The target was a DUF6573 family protein from Colwelliaceae.

Target sequence: MDSELIDVSETAADVGYGFNTIGAPVFLTQKLWNLCVHWEQKNTDEQGFQEQNARLWDVLFICGTSLELNLQSFFNSMSHQYSILVIPRDGTSTAPVRAQLEASGNSEQGTLEIDLIDLVPNESEAW

Starting nanobody, numbered sequentially along the chain: DVQLQASGGGSVQAGGSLRLSCVASQNVFSKGAGGWYRQVPGSQRERVALISGLNLIYAGSVEGRFTISRDNAKNSIYLQMNNLKPEDSAVYYCRAFYKGHYWGQGTQVTVSS

A model of the two together, with the target as the first chain:
Amino acid sequence: MDSELIDVSETAADVGYGFNTIGAPVFLTQKLWNLCVHWEQKNTDEQGFQEQNARLWDVLFICGTSLELNLQSFFNSMSHQYSILVIPRDGTSTAPVRAQLEASGNSEQGTLEIDLIDLVPNESEAW
Amino acid sequence: DVQLQASGGGSVQAGGSLRLSCVASQNVFSKGAGGWYRQVPGSQRERVALISGLNLIYAGSVEGRFTISRDNAKNSIYLQMNNLKPEDSAVYYCRAFYKGHYWGQGTQVTVSS
Repeated sequence: MDSELIDVSETAADVGYGFNTIGAPVFLTQKLWNLCVHWEQKNTDEQGFQEQNARLWDVLFICGTSLELNLQSFFNSMSHQYSILVIPRDGTSTAPVRAQLEASGNSEQGTLEIDLIDLVPNESEAW
Repeated sequence: DVQLQASGGGSVQAGGSLRLSCVASQNVFSKGAGGWYRQVPGSQRERVALISGLNLIYAGSVEGRFTISRDNAKNSIYLQMNNLKPEDSAVYYCRAFYKGHYWGQGTQVTVSS
């Protein structure tokens, strides 16, 4: 499991909002990390400047603020879906797309896990 | 320890525009998030606009009229306020989110009819 989940609990606590209310450790899947968070110099050379910590903040900040507004729904289903605009780390993209994300509660382990469900075109360019 | 300096407030007639600025003593807006809040005496501060990376969030009452932006080279965020209304009158505060929460001092915006 270590190679598939990334512990981001410390940053989630700094964000606060719904993360503090739920109080569970927070993890990202490797797929979400690799496409929406991880960033190094070669990616800047190919796709333009970004910073890994800022990308992590986008994932968590939008989650935390929207979770806080939807806590009852989250506790009913143990799921919170949300989206962010991101330039994915794919070697080619230079314009934002919409990442559809899901935060899921694991009641047996007492954790939150956030996964990338899909990357879809920005709505302003789609019919 | 992060210090935030807000400026750009003032008095304007309804329909007018103002641009608020907030400069940070450290590079926090590029690494975390920033925002603008406002407060009328006797009420809690309310969220006006947030910026986190490529993502912008606005209060419904200001959407389409206000624009938040960021200049990472100047460690600054801005709030362009267009088509101002008397109900926009408040003390405006900038806020930073990075390894803690930080507030700037308020800047008064007064919109007269």

All the structures and all the verdicts on binding here came from computation rather than experiment.

N55V, in the nanobody's CDR2, ranked worse than the starting sequence. It replaced a polar amide with a branched hydrophobic side chain, but neither version docked convincingly, so there were no reliable contacts to explain the drop.

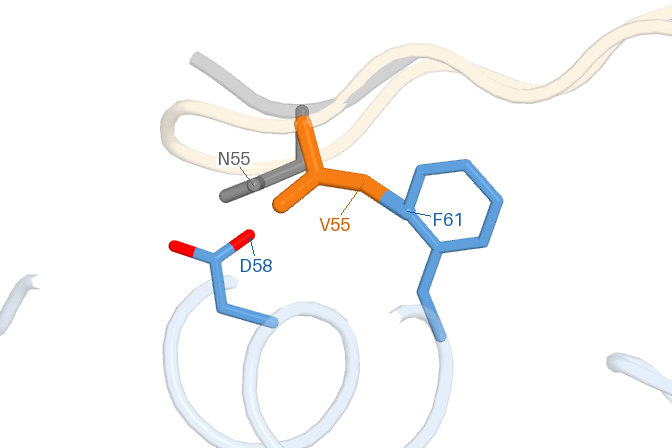
N55V near target Asp58 and Phe61, with the old binder laid onto the new pose (old side chain gray, new one orange, target residues blue). The close-ups each come from a single predicted structure, whose polar contacts are dashed; only those that persist from model to model count as bonds in the text.

N55L also ranked worse, with the binding mode still uncertain. Leucine is close to asparagine in size but has no side-chain hydrogen-bonding groups, so the two substitutions together suggested that the amide mattered.

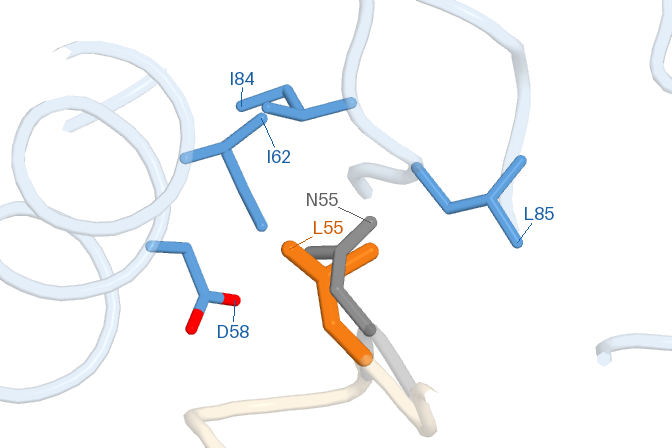
N55L with target Asp58, Ile62, Ile84 and Leu85.

F97A, in CDR3, left the ranking about where it was. Removing an aromatic ring can be costly at an interface, but with neither sequence reliably placed on the target, this said little about the ring's value.

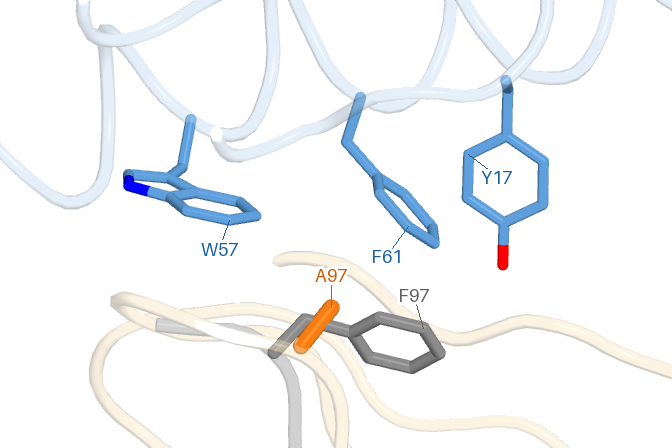
F97A with target Tyr17, Trp57 and Phe61.

The CDR1 mutant K31R ranked about level with the parent sequence. It kept the positive charge on a larger head group, and the docking remained unresolved.

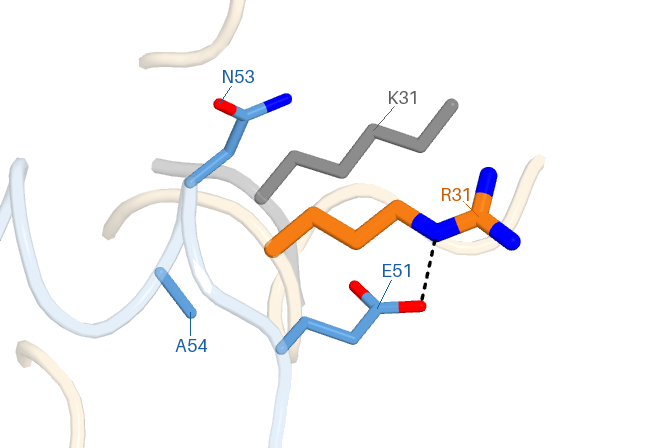
K31R with target Glu51, Asn53 and Ala54.

Next door, S30T made no real difference to the ranking. Where the serine version had no dependable placement, the threonine grazed target Glu51 and Ala54, apparently too lightly to help.

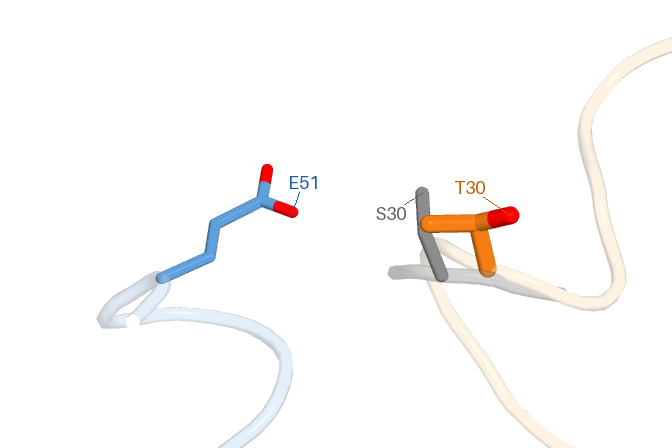
S30T with target Glu51.

K31L ranked about the same too, and gave no trustworthy pose. Neither reshaping the charge at position 31 nor removing it had helped, so the obstacle probably lay elsewhere.

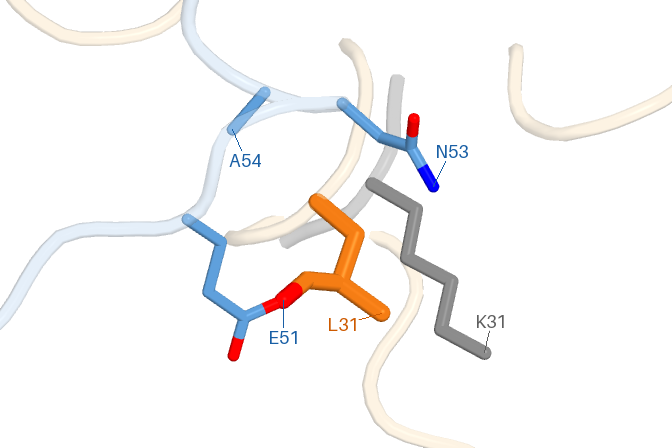
K31L with target Glu51, Asn53 and Ala54.

Y98S, in CDR3, ranked far better and became the parent sequence. The nanobody now had a defined pose, although Ser98 itself only brushed target Asp14 and Trp57. Such slight contact suggested that the gain came from removing the tyrosine, whose ring may have obstructed the approach or held CDR3 in an unsuitable shape.

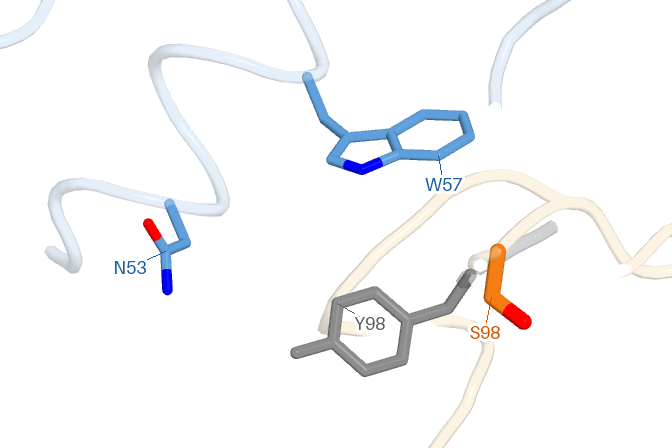
Y98S with target Asn53 and Trp57.

With S52K in CDR2, the mutant ranked far worse. Ser52 had hydrogen-bonded to target Asp58 and rested against target Phe61, and with lysine the model no longer found a reliable pose. A positive charge near an aspartate can look attractive, but the long side chain probably could not fit where the small hydroxyl had.

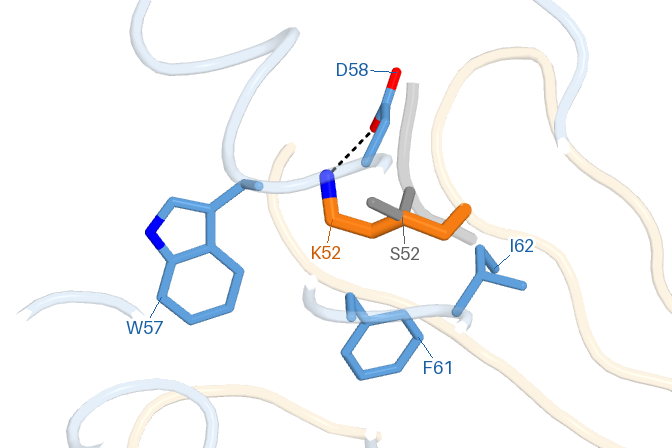
S52K with target Trp57, Asp58, Phe61 and Ile62.

N55F ranked far worse as well. Asn55 had nestled against target Ile62 and Ile84 while hydrogen-bonding to the backbone of target Leu85, whereas phenylalanine left the docking uncertain. All three hydrophobic replacements had now failed, which suggested that this spot needed a polar partner for the strand backbone despite its greasy surroundings. The ring's bulk may have added to the cost.

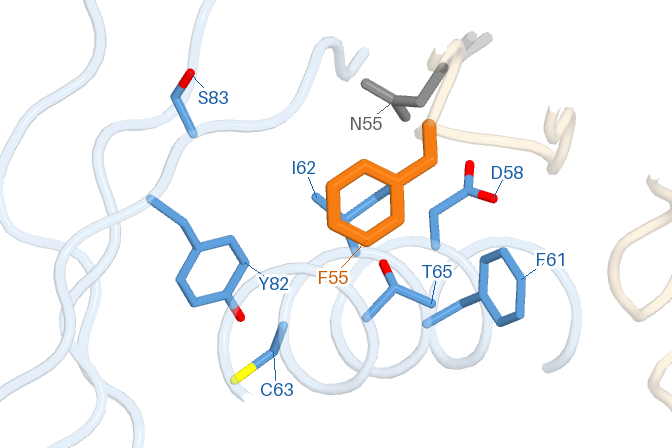
N55F laid onto the earlier design's pose, with target residues including Asp58, Phe61, Ile62 and Thr65.

The CDR2 mutation L54I ranked better and was carried forward with Y98S. Like the leucine, Ile54 lay against target Leu85, Val86 and Pro96, but its backbone also hydrogen-bonded to target Asp58. Elsewhere, binder Ser52 gained hydrogen bonds to the backbone of target Trp57 and Asp58, and the backbone of binder Lys31 gained one to target Asn53. Branching closer to the main chain may have seated the loop better while preserving the hydrophobic fit.

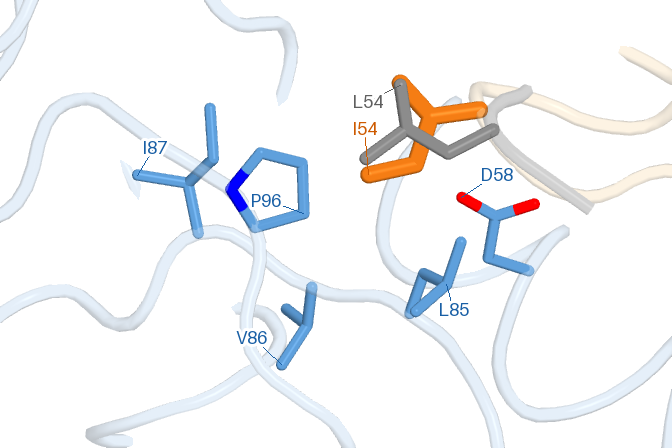
L54I with target Asp58, Leu85, Val86, Ile87 and Pro96.

S30H ranked worse than this new parent sequence. Histidine made only the same glancing contact with target Glu51 and Ala54 as serine had. Over in CDR2, however, Ser52 lost its two hydrogen bonds to the target backbone and Ile54 lost its bond to target Asp58. The larger ring may have nudged the whole nanobody without offering anything in return.

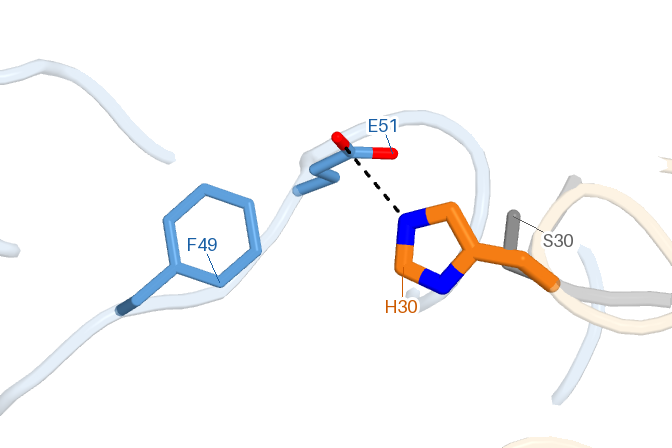
S30H with target Phe49 and Glu51.

L56A, in CDR2, ranked better and joined the parent sequence. Neither leucine nor alanine kept up any contact with the target, so the effect was presumably indirect. Binder Leu50 now packed against target Thr65, while Ser52 gave up its two bonds to the target backbone, which evidently were dispensable. Trimming the side chain may have let the loop settle differently, though the contacts did not fully explain the gain.

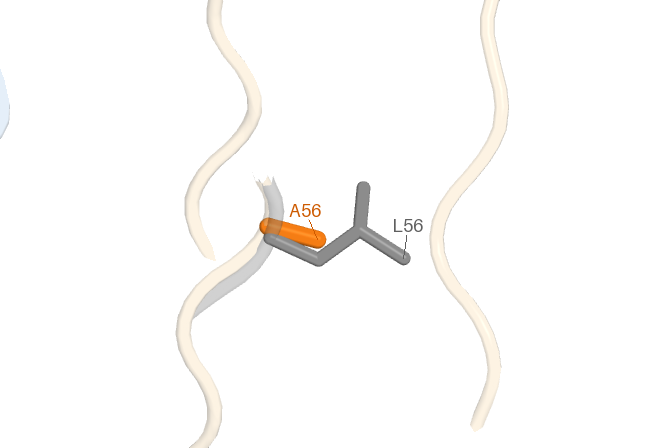
L56A, with no target residue close enough to be drawn.

G53F brought no clear change in rank, and the glycine stayed. The backbone hydrogen bond from this CDR2 position to target Asp58 survived, the new ring lay across target Gln50, Ala54, Arg55 and Asp58, and binder Ser52 also packed against that aspartate. There was room for a ring, but covering a mostly polar surface may have cost as much as it gained.

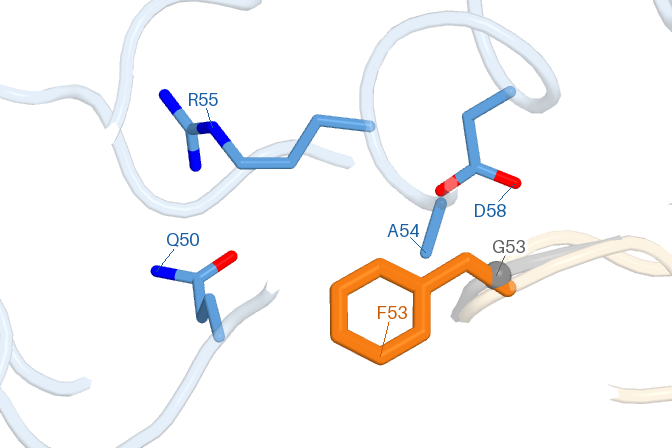
G53F with target Gln50, Ala54, Arg55 and Asp58.

In CDR3, K99R ranked about even with the parent sequence and was not kept. Lys99 had formed a salt bridge with target Glu10, whereas arginine merely skimmed target Asp14. That particular ion pair seemed to contribute little, although both residues kept a positive charge near the acidic helix.

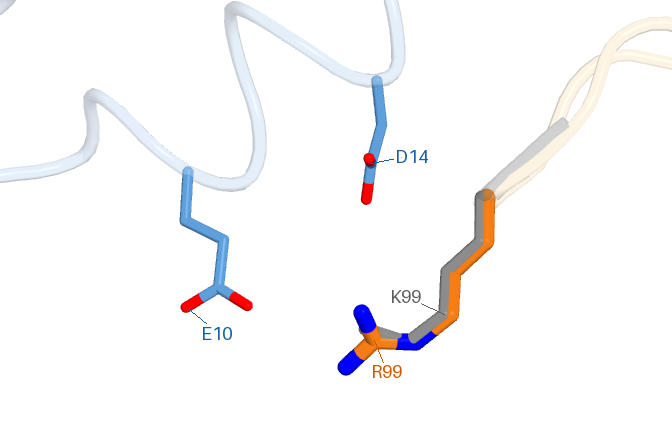
K99R with target Glu10 and Asp14.

The CDR1 mutant G32M ranked worse. Glycine had scarcely reached target Trp57, and methionine packed against it. However, binder Lys31 lost its backbone hydrogen bond to that tryptophan while picking up contact with target Glu51. Adding a side chain appeared to shift the loop, at a cost the new packing did not repay.

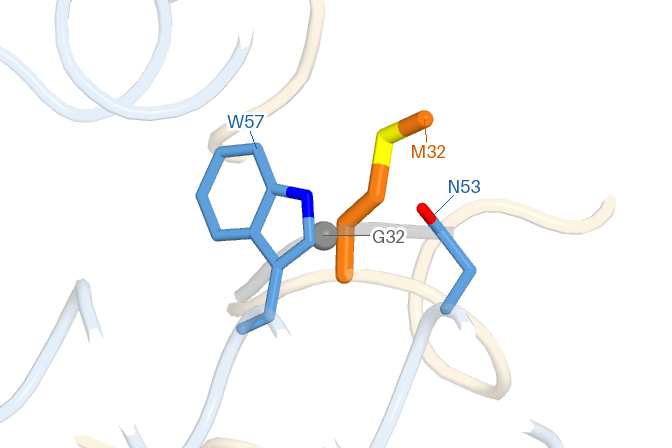
G32M with target Asn53 and Trp57.

G32E, by comparison, ranked about the same as the parent sequence, so glycine was retained. Glutamate also packed against target Trp57, and binder Lys31 again exchanged its bond to the tryptophan for contact with target Glu51. This time Lys31 added a backbone-to-backbone hydrogen bond with target Ala54, which may have offset the disturbance, even though binder Leu50 lost contact with target Thr65.

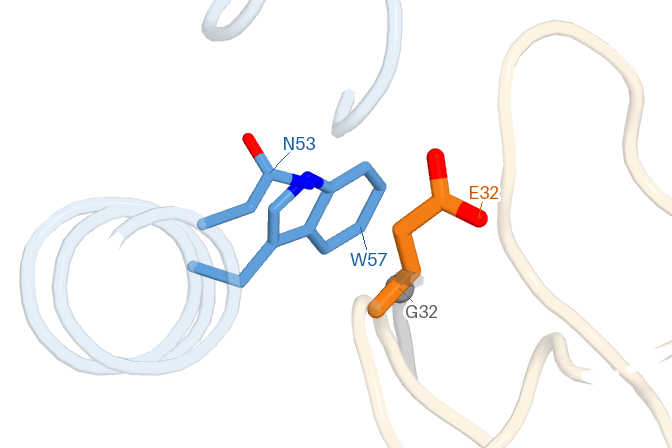
G32E with target Asn53 and Trp57.

The best design overall was Y98S+L54I+L56A, which ranked far better than the start and had a confidently predicted interface.

Final sequence: DVQLQASGGGSVQAGGSLRLSCVASQNVFSKGAGGWYRQVPGSQRERVALISGINAIYAGSVEGRFTISRDNAKNSIYLQMNNLKPEDSAVYYCRAFSKGHYWGQGTQVTVSS

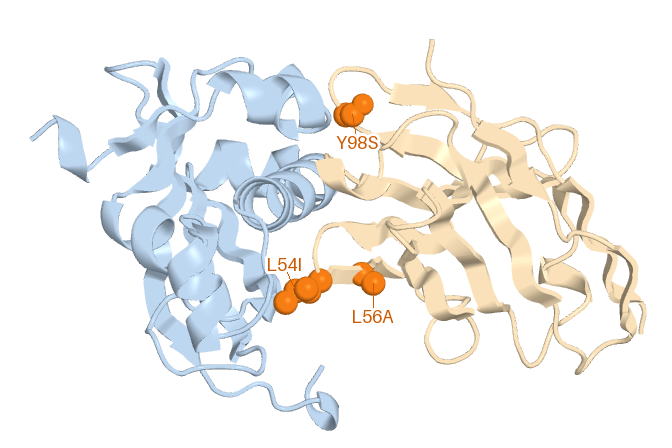
The final complex, with the target in pale blue, the nanobody in pale orange and the side chains that differ from the start as orange spheres.

The predictions favored a binder that met the target helix carrying Trp57, Asp58, Phe61 and Ile62 with compact polar groups surrounded by hydrophobic ones. Target Asp58 was the hub, hydrogen-bonded by binder Ser52 and Asn55 and by the backbones of binder Gly53 and Ile54. Position 52 appeared to need a small polar side chain. Position 55 did best with an amide, which also reached the backbone of target Leu85, and position 54 preferred isoleucine to leucine against target Leu85, Val86 and Pro96.

Around that hub, binder Ala33 and Phe97 covered target Trp57 and Phe61, binder Leu50 met target Phe61 and Thr65, and binder Ile57 met target Ile62. Target Tyr17 packed against binder Phe97 and hydrogen-bonded with binder Tyr37 and Arg95. Binder His101 bonded to the backbone of target Asp14 and Val15, binder Lys99 paired with target Glu10, and binder Lys31 used its backbone to hold target Asn53 and Trp57. Most of these outer contacts were never tested by mutation in a well-docked design, so their side-chain requirements were less certain.

The predictions also favored small residues at binder positions 98 and 56, where neither made much contact. They argued against tyrosine at 98, lysine at 52, hydrophobic replacements at 55, histidine at 30 and methionine at 32. Adding bulk at 32 or 53 bought more contact with the target but no gain in predicted binding.